Student: The target is a DUF2267 domain-containing protein from Cyanophyceae: MASHHAFLEKVKTKGNLNDLDEAKNAAEVVFRTMRDVMSNEAVERVEEELDKSATDEVEDLWEDTNPIVSFLSKIRPQLKIKPENFLVRLRQEGNLPERDAETIIKAVFSATKEELSPERIQEVASYLPGEIQEMWQQA

The starting binder is a nanobody, numbered sequentially along its chain: QLQLVESGGGLVQAGGSLRLSCTASGSTKIMGWFRQGPGKEREFVAYINVRSGSTYYADSVKGRFTISRDNAKNTLYLQMNSLKSEDTAVYYCAAKTLVYSTNTVWGKGTRVTVSS

This is the structural model for those sequences.
């Protein structure tokens, strides 16, 4: 019997998190940081694959965006973000200052890769900087 | 391919009300209304996220217009109250099938005329 929170339960368990709210915060920050470093076309291709997922949960987390930006077609630049800033973003923006950021990032990555094709997994890897790419591959 | 069909435009007295409809031929992620008045650029009116139901309105229509959706009928509505002459425009339905798509699908529009 599939849970409506199957994705977040995986993130919680693999990330040693206390509850689903922490898992949600972590996933939102990791997804936002991933989208920030990816081209618009790659973000759309990931969205398209997640739209086919068994539940709406992972797709909803990926689609979390400002409605004005969505419809007014403002194209934000693809950012260059240092690997250490992924960890800082997670702790600060995810309100998880005392957690092991690498473990949490890998947990989100692992759960996300279960929802993506091998082609999309390879494409995402190509955008990730330095050791974050290694975490994606290991997860 | 996604198609959008608007209806409900017409002539209405200032202070009156009108409800616009837009039926989508397929699945959408976000939908909204834009309008283009005589000699003006197309401007944003209202937006709805189909799944969450979150809405957003242009300042010029807040408190007077309400965007809503009937998911079973795949139909978007715009309830327009307290209409003013400056609301006279062709109203366009717009949608995206993916939130991050750069492609917006447009309807052909429905004309609203507000008379004094």
């Amino acid at each position: 019997m599939a849970s409506h929170h199957a994705f977040l339960e995986k993130v919680k368990t693999k990330g040693n998190l206390n509850d689903l709210d922490e898992a949600k915060n972590a996933a939102e920050v990791v997804f936002r940081t991933m989208r920030d470093v990816m081209s618009n076309e790659a973000v759309e291709r990931v969205e398209e694959e997640l739209d086919k997922s068994a539940t709406d949960e992972v797709e909803d987390l990926w689609e979390d965006t400002n409605p004005i930006v969505s419809f007014l077609s403002k194209i934000r630049p693809q950012l260059k973000i240092k690997p250490e800033n992924f960890l800082v973003r997670l702790r600060q923006e995810g309100n998880l200052p005392e957690r092991d950021a690498e473990t949490i990032i890998k947990a989100v990555f692992s759960a996300t890769k279960e929802e993506l094709s091998p082609e999309r997994i390879q494409e995402v890897a190509s955008y990730l900087p330095g050791e974050i790419q290694e975490m994606w591959q290991q997860a | 391919q996604l198609q959008l069909v608007e209806s409900g435009g017409g002539l209405v007295q200032a202070g009156g009300s009108l409800r616009l409809s837009c039926t989508a031929s397929g699945s959408t992620k976000i939908m909204g209304w834009f309008r283009q008045g005589p000699g003006k650029e197309r401007e944003f009116v209202a937006y709805i996220n189909v799944r969450s139901g979150s809405t957003y309105y242009a300042d010029s229509v807040k408190g007077r217009f309400t965007i809503s959706r009937d998911n079973a009928k795949n139909t978007l509505y715009l309830q327009m109250n307290s209409l003013k002459s400056e609301d006279t425009a062709v109203y366009y339905c717009a949608a995206k099938t993916l939130v991050y798509s750069t492609n917006t699908v447009w309807g052909k529009g429905t004309r609203v005329t507000v008379s004094s």

How does it sit?

Tutor: Every structure and outcome here is a computed prediction, not a laboratory measurement. Binder K29 and R51 form salt bridges with acidic target residues from D51 to E63. Binder residues 98 to 101 lie along the target's helices, with Y100 near target R35 and W62. Binder I30, F34, Y47, A94 and K96 surround target F71.

Student: Does the mutant K29W, L98W, T102A retain, exceed or fall short of the starting binding?

Tutor: K29 pairs with target D51, E59 and E63, L98 rests against target E44, E47 and E48, and T102 grazes E44. Predicted binding falls far short. The binder has no reliable placement, perhaps from lost charge pairing and added bulk, so the start remains the current lead.

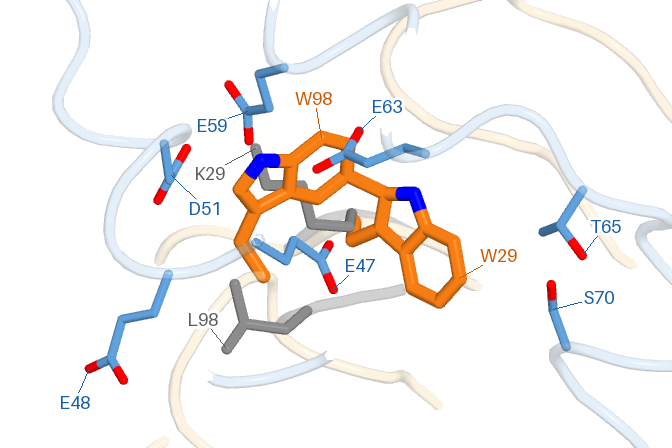
L98W and K29W overlaid on the earlier pose, with old side chains gray, new ones orange, and target residues including E47, D51 and E63 blue. Dashes in these pictures mark polar contacts in a single prediction; the discussion ignores those that don't recur across predictions.

Student: Do M31E, A95Y and L98N impair binding?

Tutor: M31 and A95 only brush target F71, while L98 lies against the target's glutamates. Yes, predicted binding is severely impaired. No dependable arrangement emerges, and no single change can be blamed.

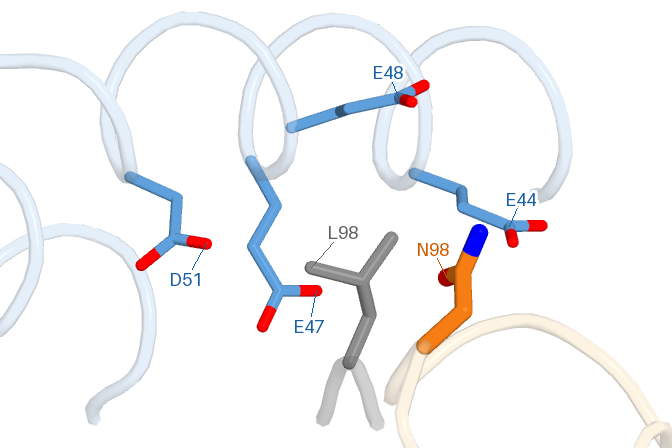
L98N overlaid on the earlier pose, beside target E44, E47, E48 and D51.

Student: Sort R51Y with Y100W: stronger, weaker or no change?

Tutor: R51 bridges to target D56, E59 and D60. Y100 hydrogen-bonds to target R35 and contacts V43, W62, E63 and T65. Weaker, in the prediction. Y51 finds no steady partner, and W100 keeps its backbone bonds but loses the R35 hydrogen bond and the E63 and T65 contacts. Either lost charge or the larger ring could be responsible.

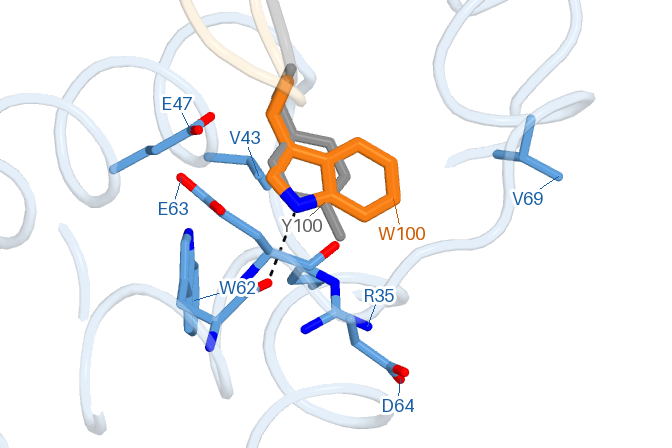
Y100W among target R35, V43, E47 and W62.

Student: Imagine the current lead with only K29S and T104V. How would affinity compare?

Tutor: K29 sits in the target's acidic cluster, and T104 skims target F71. Expected affinity is much lower, with no trustworthy placement. Losing the lysine's charge is a plausible cause, though not isolated.

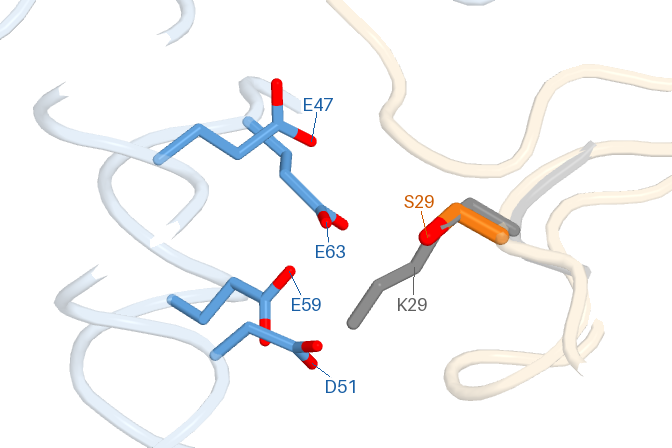
K29S near target E47, D51, E59 and E63.

Student: Does Y56G sacrifice binding strength?

Tutor: Y56 leans on target I68. No, predicted strength is roughly preserved, and the current lead stays. G56 makes no lasting contact, but binder Y47 picks up I68, suggesting the lost ring is dispensable.

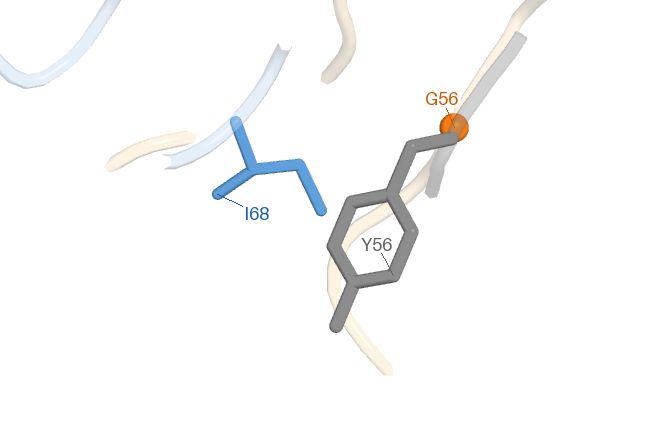
Y56G beside target I68.

Student: Does M31V with S101H retain, exceed or fall short of the current lead?

Tutor: M31 grazes target F71, and S101 hydrogen-bonds to target E44. Modelled binding falls far short, and the binder's position is uncertain. Histidine may fit poorly, or valine may disturb the binder's own packing.

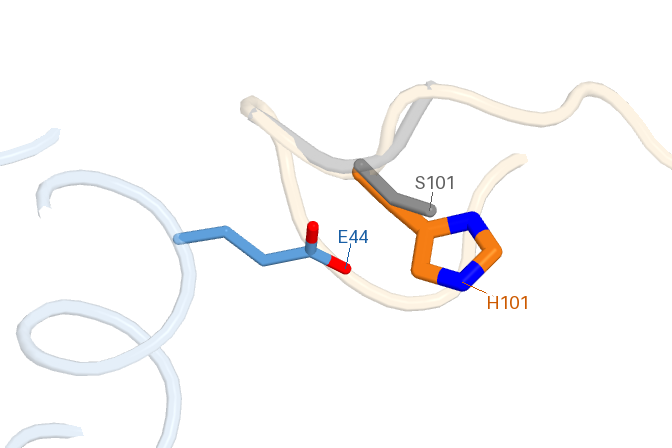
S101H beside target E44.

Student: Do K29S, I30V and K96G impair binding?

Tutor: K29 supplies salt bridges, while I30 and K96 both touch target S70 and F71. Yes, predicted binding suffers greatly. No reliable complex emerges, possibly because two parts of the interface lose support together.

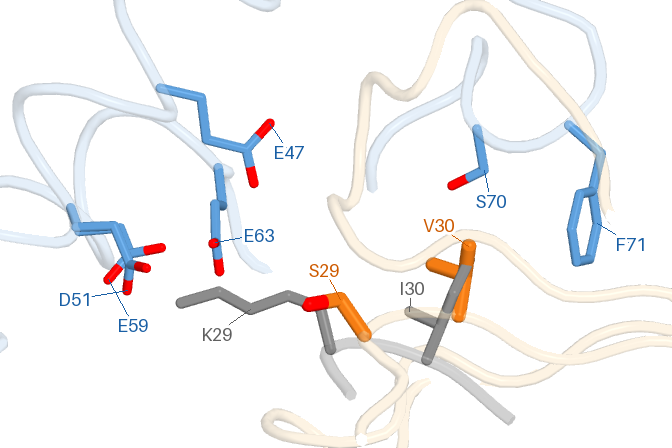
K29S and I30V with target D51, E59, E63, S70 and F71.

Student: Is Y47M with Y100F stronger, weaker or unchanged?

Tutor: Y47 touches target P67 and F71, and Y100 hydrogen-bonds to target R35. Stronger, as modelled, and this becomes the current lead. M47 adds target I68. F100 loses the hydrogen bonds to target R35 and W62 but still lies against both, adding packing with E44 and E47. Nonpolar fit may matter more than those bonds, though the changes come together.

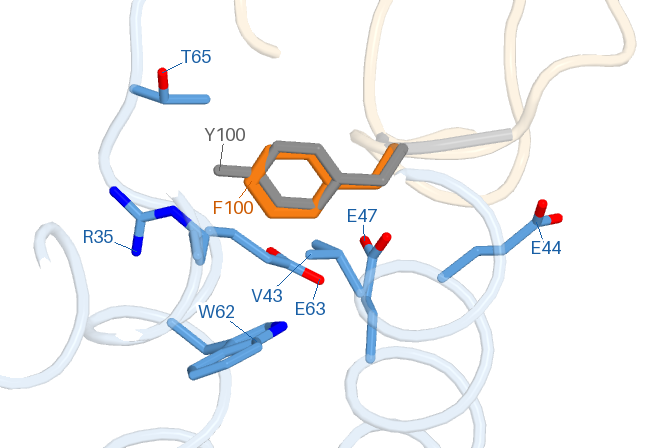
Y100F among target R35, V43, W62 and E63.

Student: Imagine adding K29S, L98G and F100Y. How would affinity compare?

Tutor: K29 holds its salt bridges, L98 meets target E47, E48 and D51, and F100 nestles by target W62. Predicted affinity is far lower, with no credible placement. Tyrosine is tolerated in the starting design, so I suspect the other changes more.

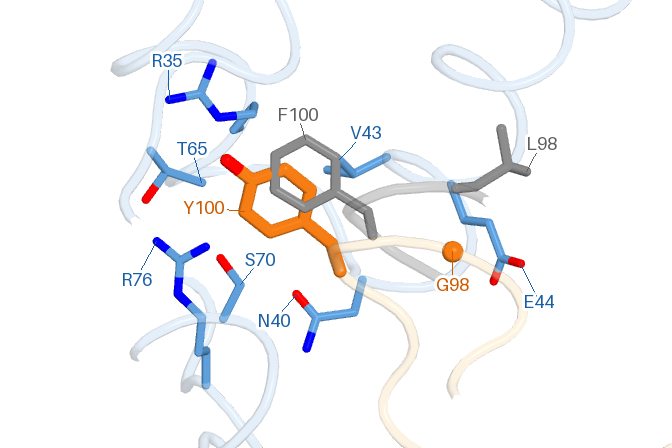
F100Y and L98G with target R35, V43, E44 and T65.

Student: Does L98I alone sacrifice strength?

Tutor: L98 lies against target E47, E48 and D51. Yes, predicted strength drops. I98 trades D51 for target E44, and binder S101 loses its bond to E44. Branching closer to the backbone may shift the loop.

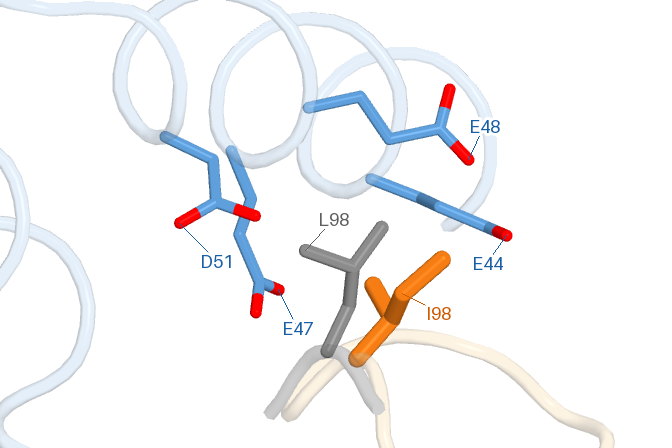
L98I beside target E44, E47, E48 and D51.

Student: Does M47Y, N49R, L98I retain, exceed or fall short of the current lead?

Tutor: M47 covers target P67, I68 and F71, N49 has no steady partner, and L98 meets the target's acidic helix. It roughly retains predicted binding and is not carried forward. Y47 loses I68 and I98 shifts as before, while R49 hydrogen-bonds to the backbone of target E63 and T65, possibly compensating.

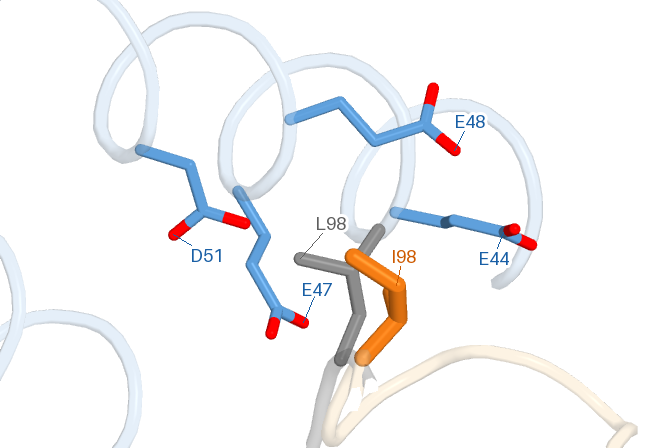
L98I with target E44, E47, E48 and D51.

Student: Do Y56N, A95S and T104R impair binding?

Tutor: Y56 now touches target P67, while A95 and T104 skim target F71. No, predicted binding improves, making this the current lead. N56 meets target I68, and S95 stays marginal. R104 hydrogen-bonds to target S73 and the backbone of F71 and L72. Arginine suits the exposed carbonyls at a helix end, a plausible but unisolated explanation.

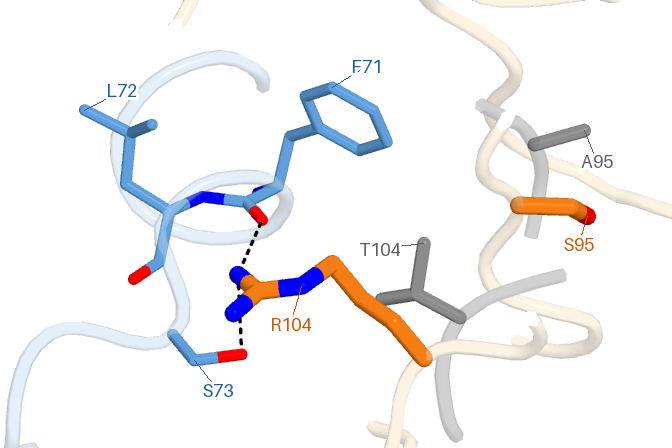
T104R and A95S near target F71, L72 and S73.

Student: Sort M47Y alone: stronger, weaker or no change?

Tutor: M47 contacts target P67, I68 and F71. Weaker, by prediction. Tyrosine touches the same residues, so the contacts don't explain it, though flexible methionine may fit more closely.

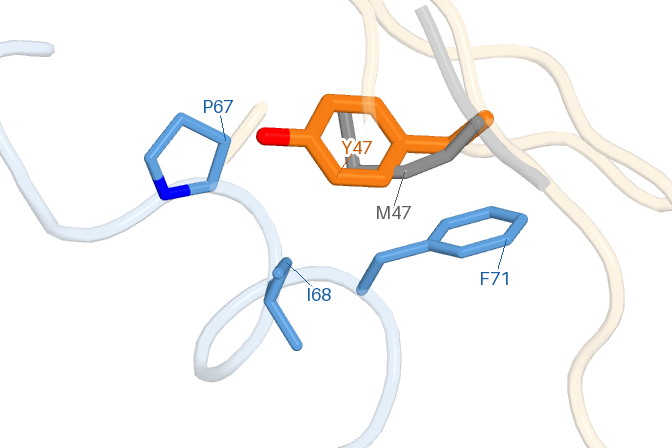
M47Y against target P67, I68 and F71.

Student: Imagine the current lead with S54N and L98N. How would affinity compare?

Tutor: S54 brushes target P67, and L98 spans target E44, E47, E48 and D51. Expected affinity is lower. N54 has no stable contact, and N98 hydrogen-bonds to E44 and E48 but loses D51. Those bonds may not replace leucine's packing.

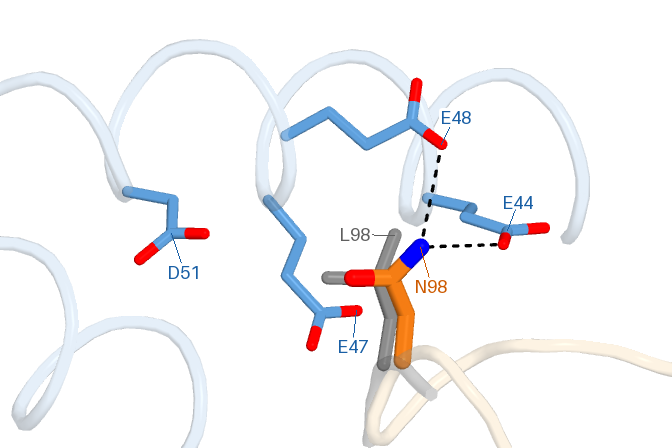
L98N beside target E44, E47, E48 and D51.

Student: Does N49R alone sacrifice strength?

Tutor: N49 only grazes target P67. No, predicted strength improves, and this becomes the current lead. R49 rests against P67 and forms a salt bridge with target E63, probably helped by both its reach and its charge.

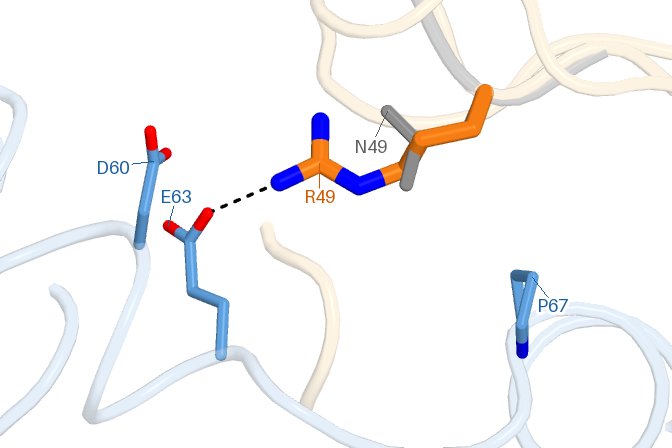
N49R near target D60, E63 and P67.

Student: Does R49K with V99G retain, exceed or fall short of that?

Tutor: R49 pairs with target E63. V99 touches E63 too, and its backbone bonds to target E47 and S70. Computed binding falls far short, with no settled placement. Glycine may loosen the loop, or lysine may substitute poorly despite its charge.

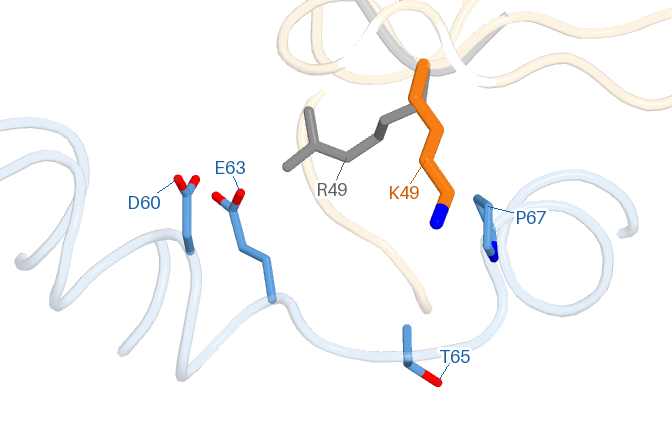
R49K overlaid on the earlier pose, near target D60, E63, T65 and P67.

Student: Do I30Q, K96T and V99K impair binding?

Tutor: I30 touches target F71, K96 bonds to target S70 and S73, and V99 makes those backbone bonds. Yes, predicted binding is badly impaired, and the binder cannot be placed reliably. Lost packing and hydrogen bonds may both contribute.

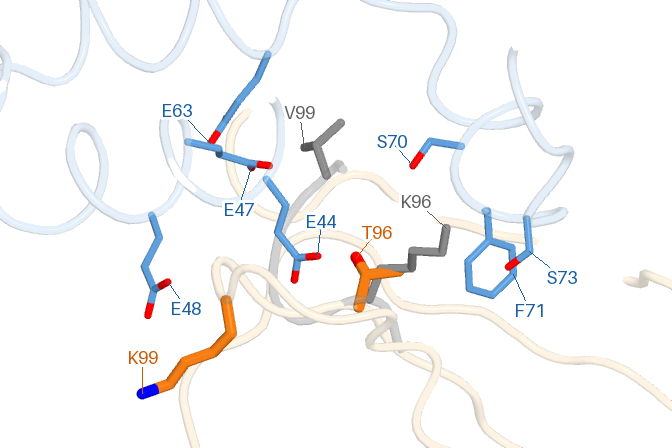
V99K and K96T overlaid on the earlier pose, near target E47, E63, S70 and S73.

Student: Which design is best overall?

Tutor: The one carrying Y47M, N49R, Y56N, A95S, Y100F and T104R: QLQLVESGGGLVQAGGSLRLSCTASGSTKIMGWFRQGPGKEREFVAMIRVRSGSTNYADSVKGRFTISRDNAKNTLYLQMNSLKSEDTAVYYCASKTLVFSTNRVWGKGTRVTVSS

It is predicted to bind far better than the start, with a confidently modelled interface.

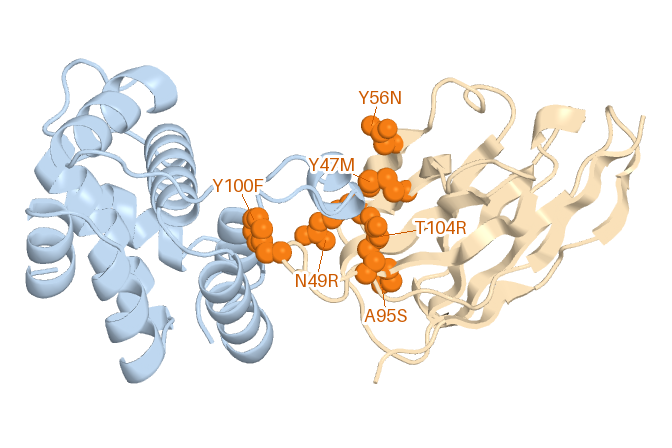
The final complex, with the target pale blue, the binder pale orange and changed side chains as orange spheres.

Student: What does this target want from a binder?

Tutor: The predictions favor positive side chains facing its acidic surface: binder K29, R49 and R51 against target D51, D56, E59, D60 and E63. They favor nonpolar cover for target P67, I68, F71 and L72, supplied by binder I30, F34, F44, M47 and A94, with K96 and R104 hydrogen-bonding nearby. In the binder's loop, they favor leucine at 98, the backbone bonds of V99 and a ring at 100, where phenylalanine is carried forward.

Single changes support binder M47 over tyrosine, R49 over asparagine and L98 over isoleucine, and suggest that position 56 needs no ring. The predictions also discourage replacing binder K29, I30, R51, K96, V99 or S101, or putting tryptophan at 100, though that evidence comes only from combined changes.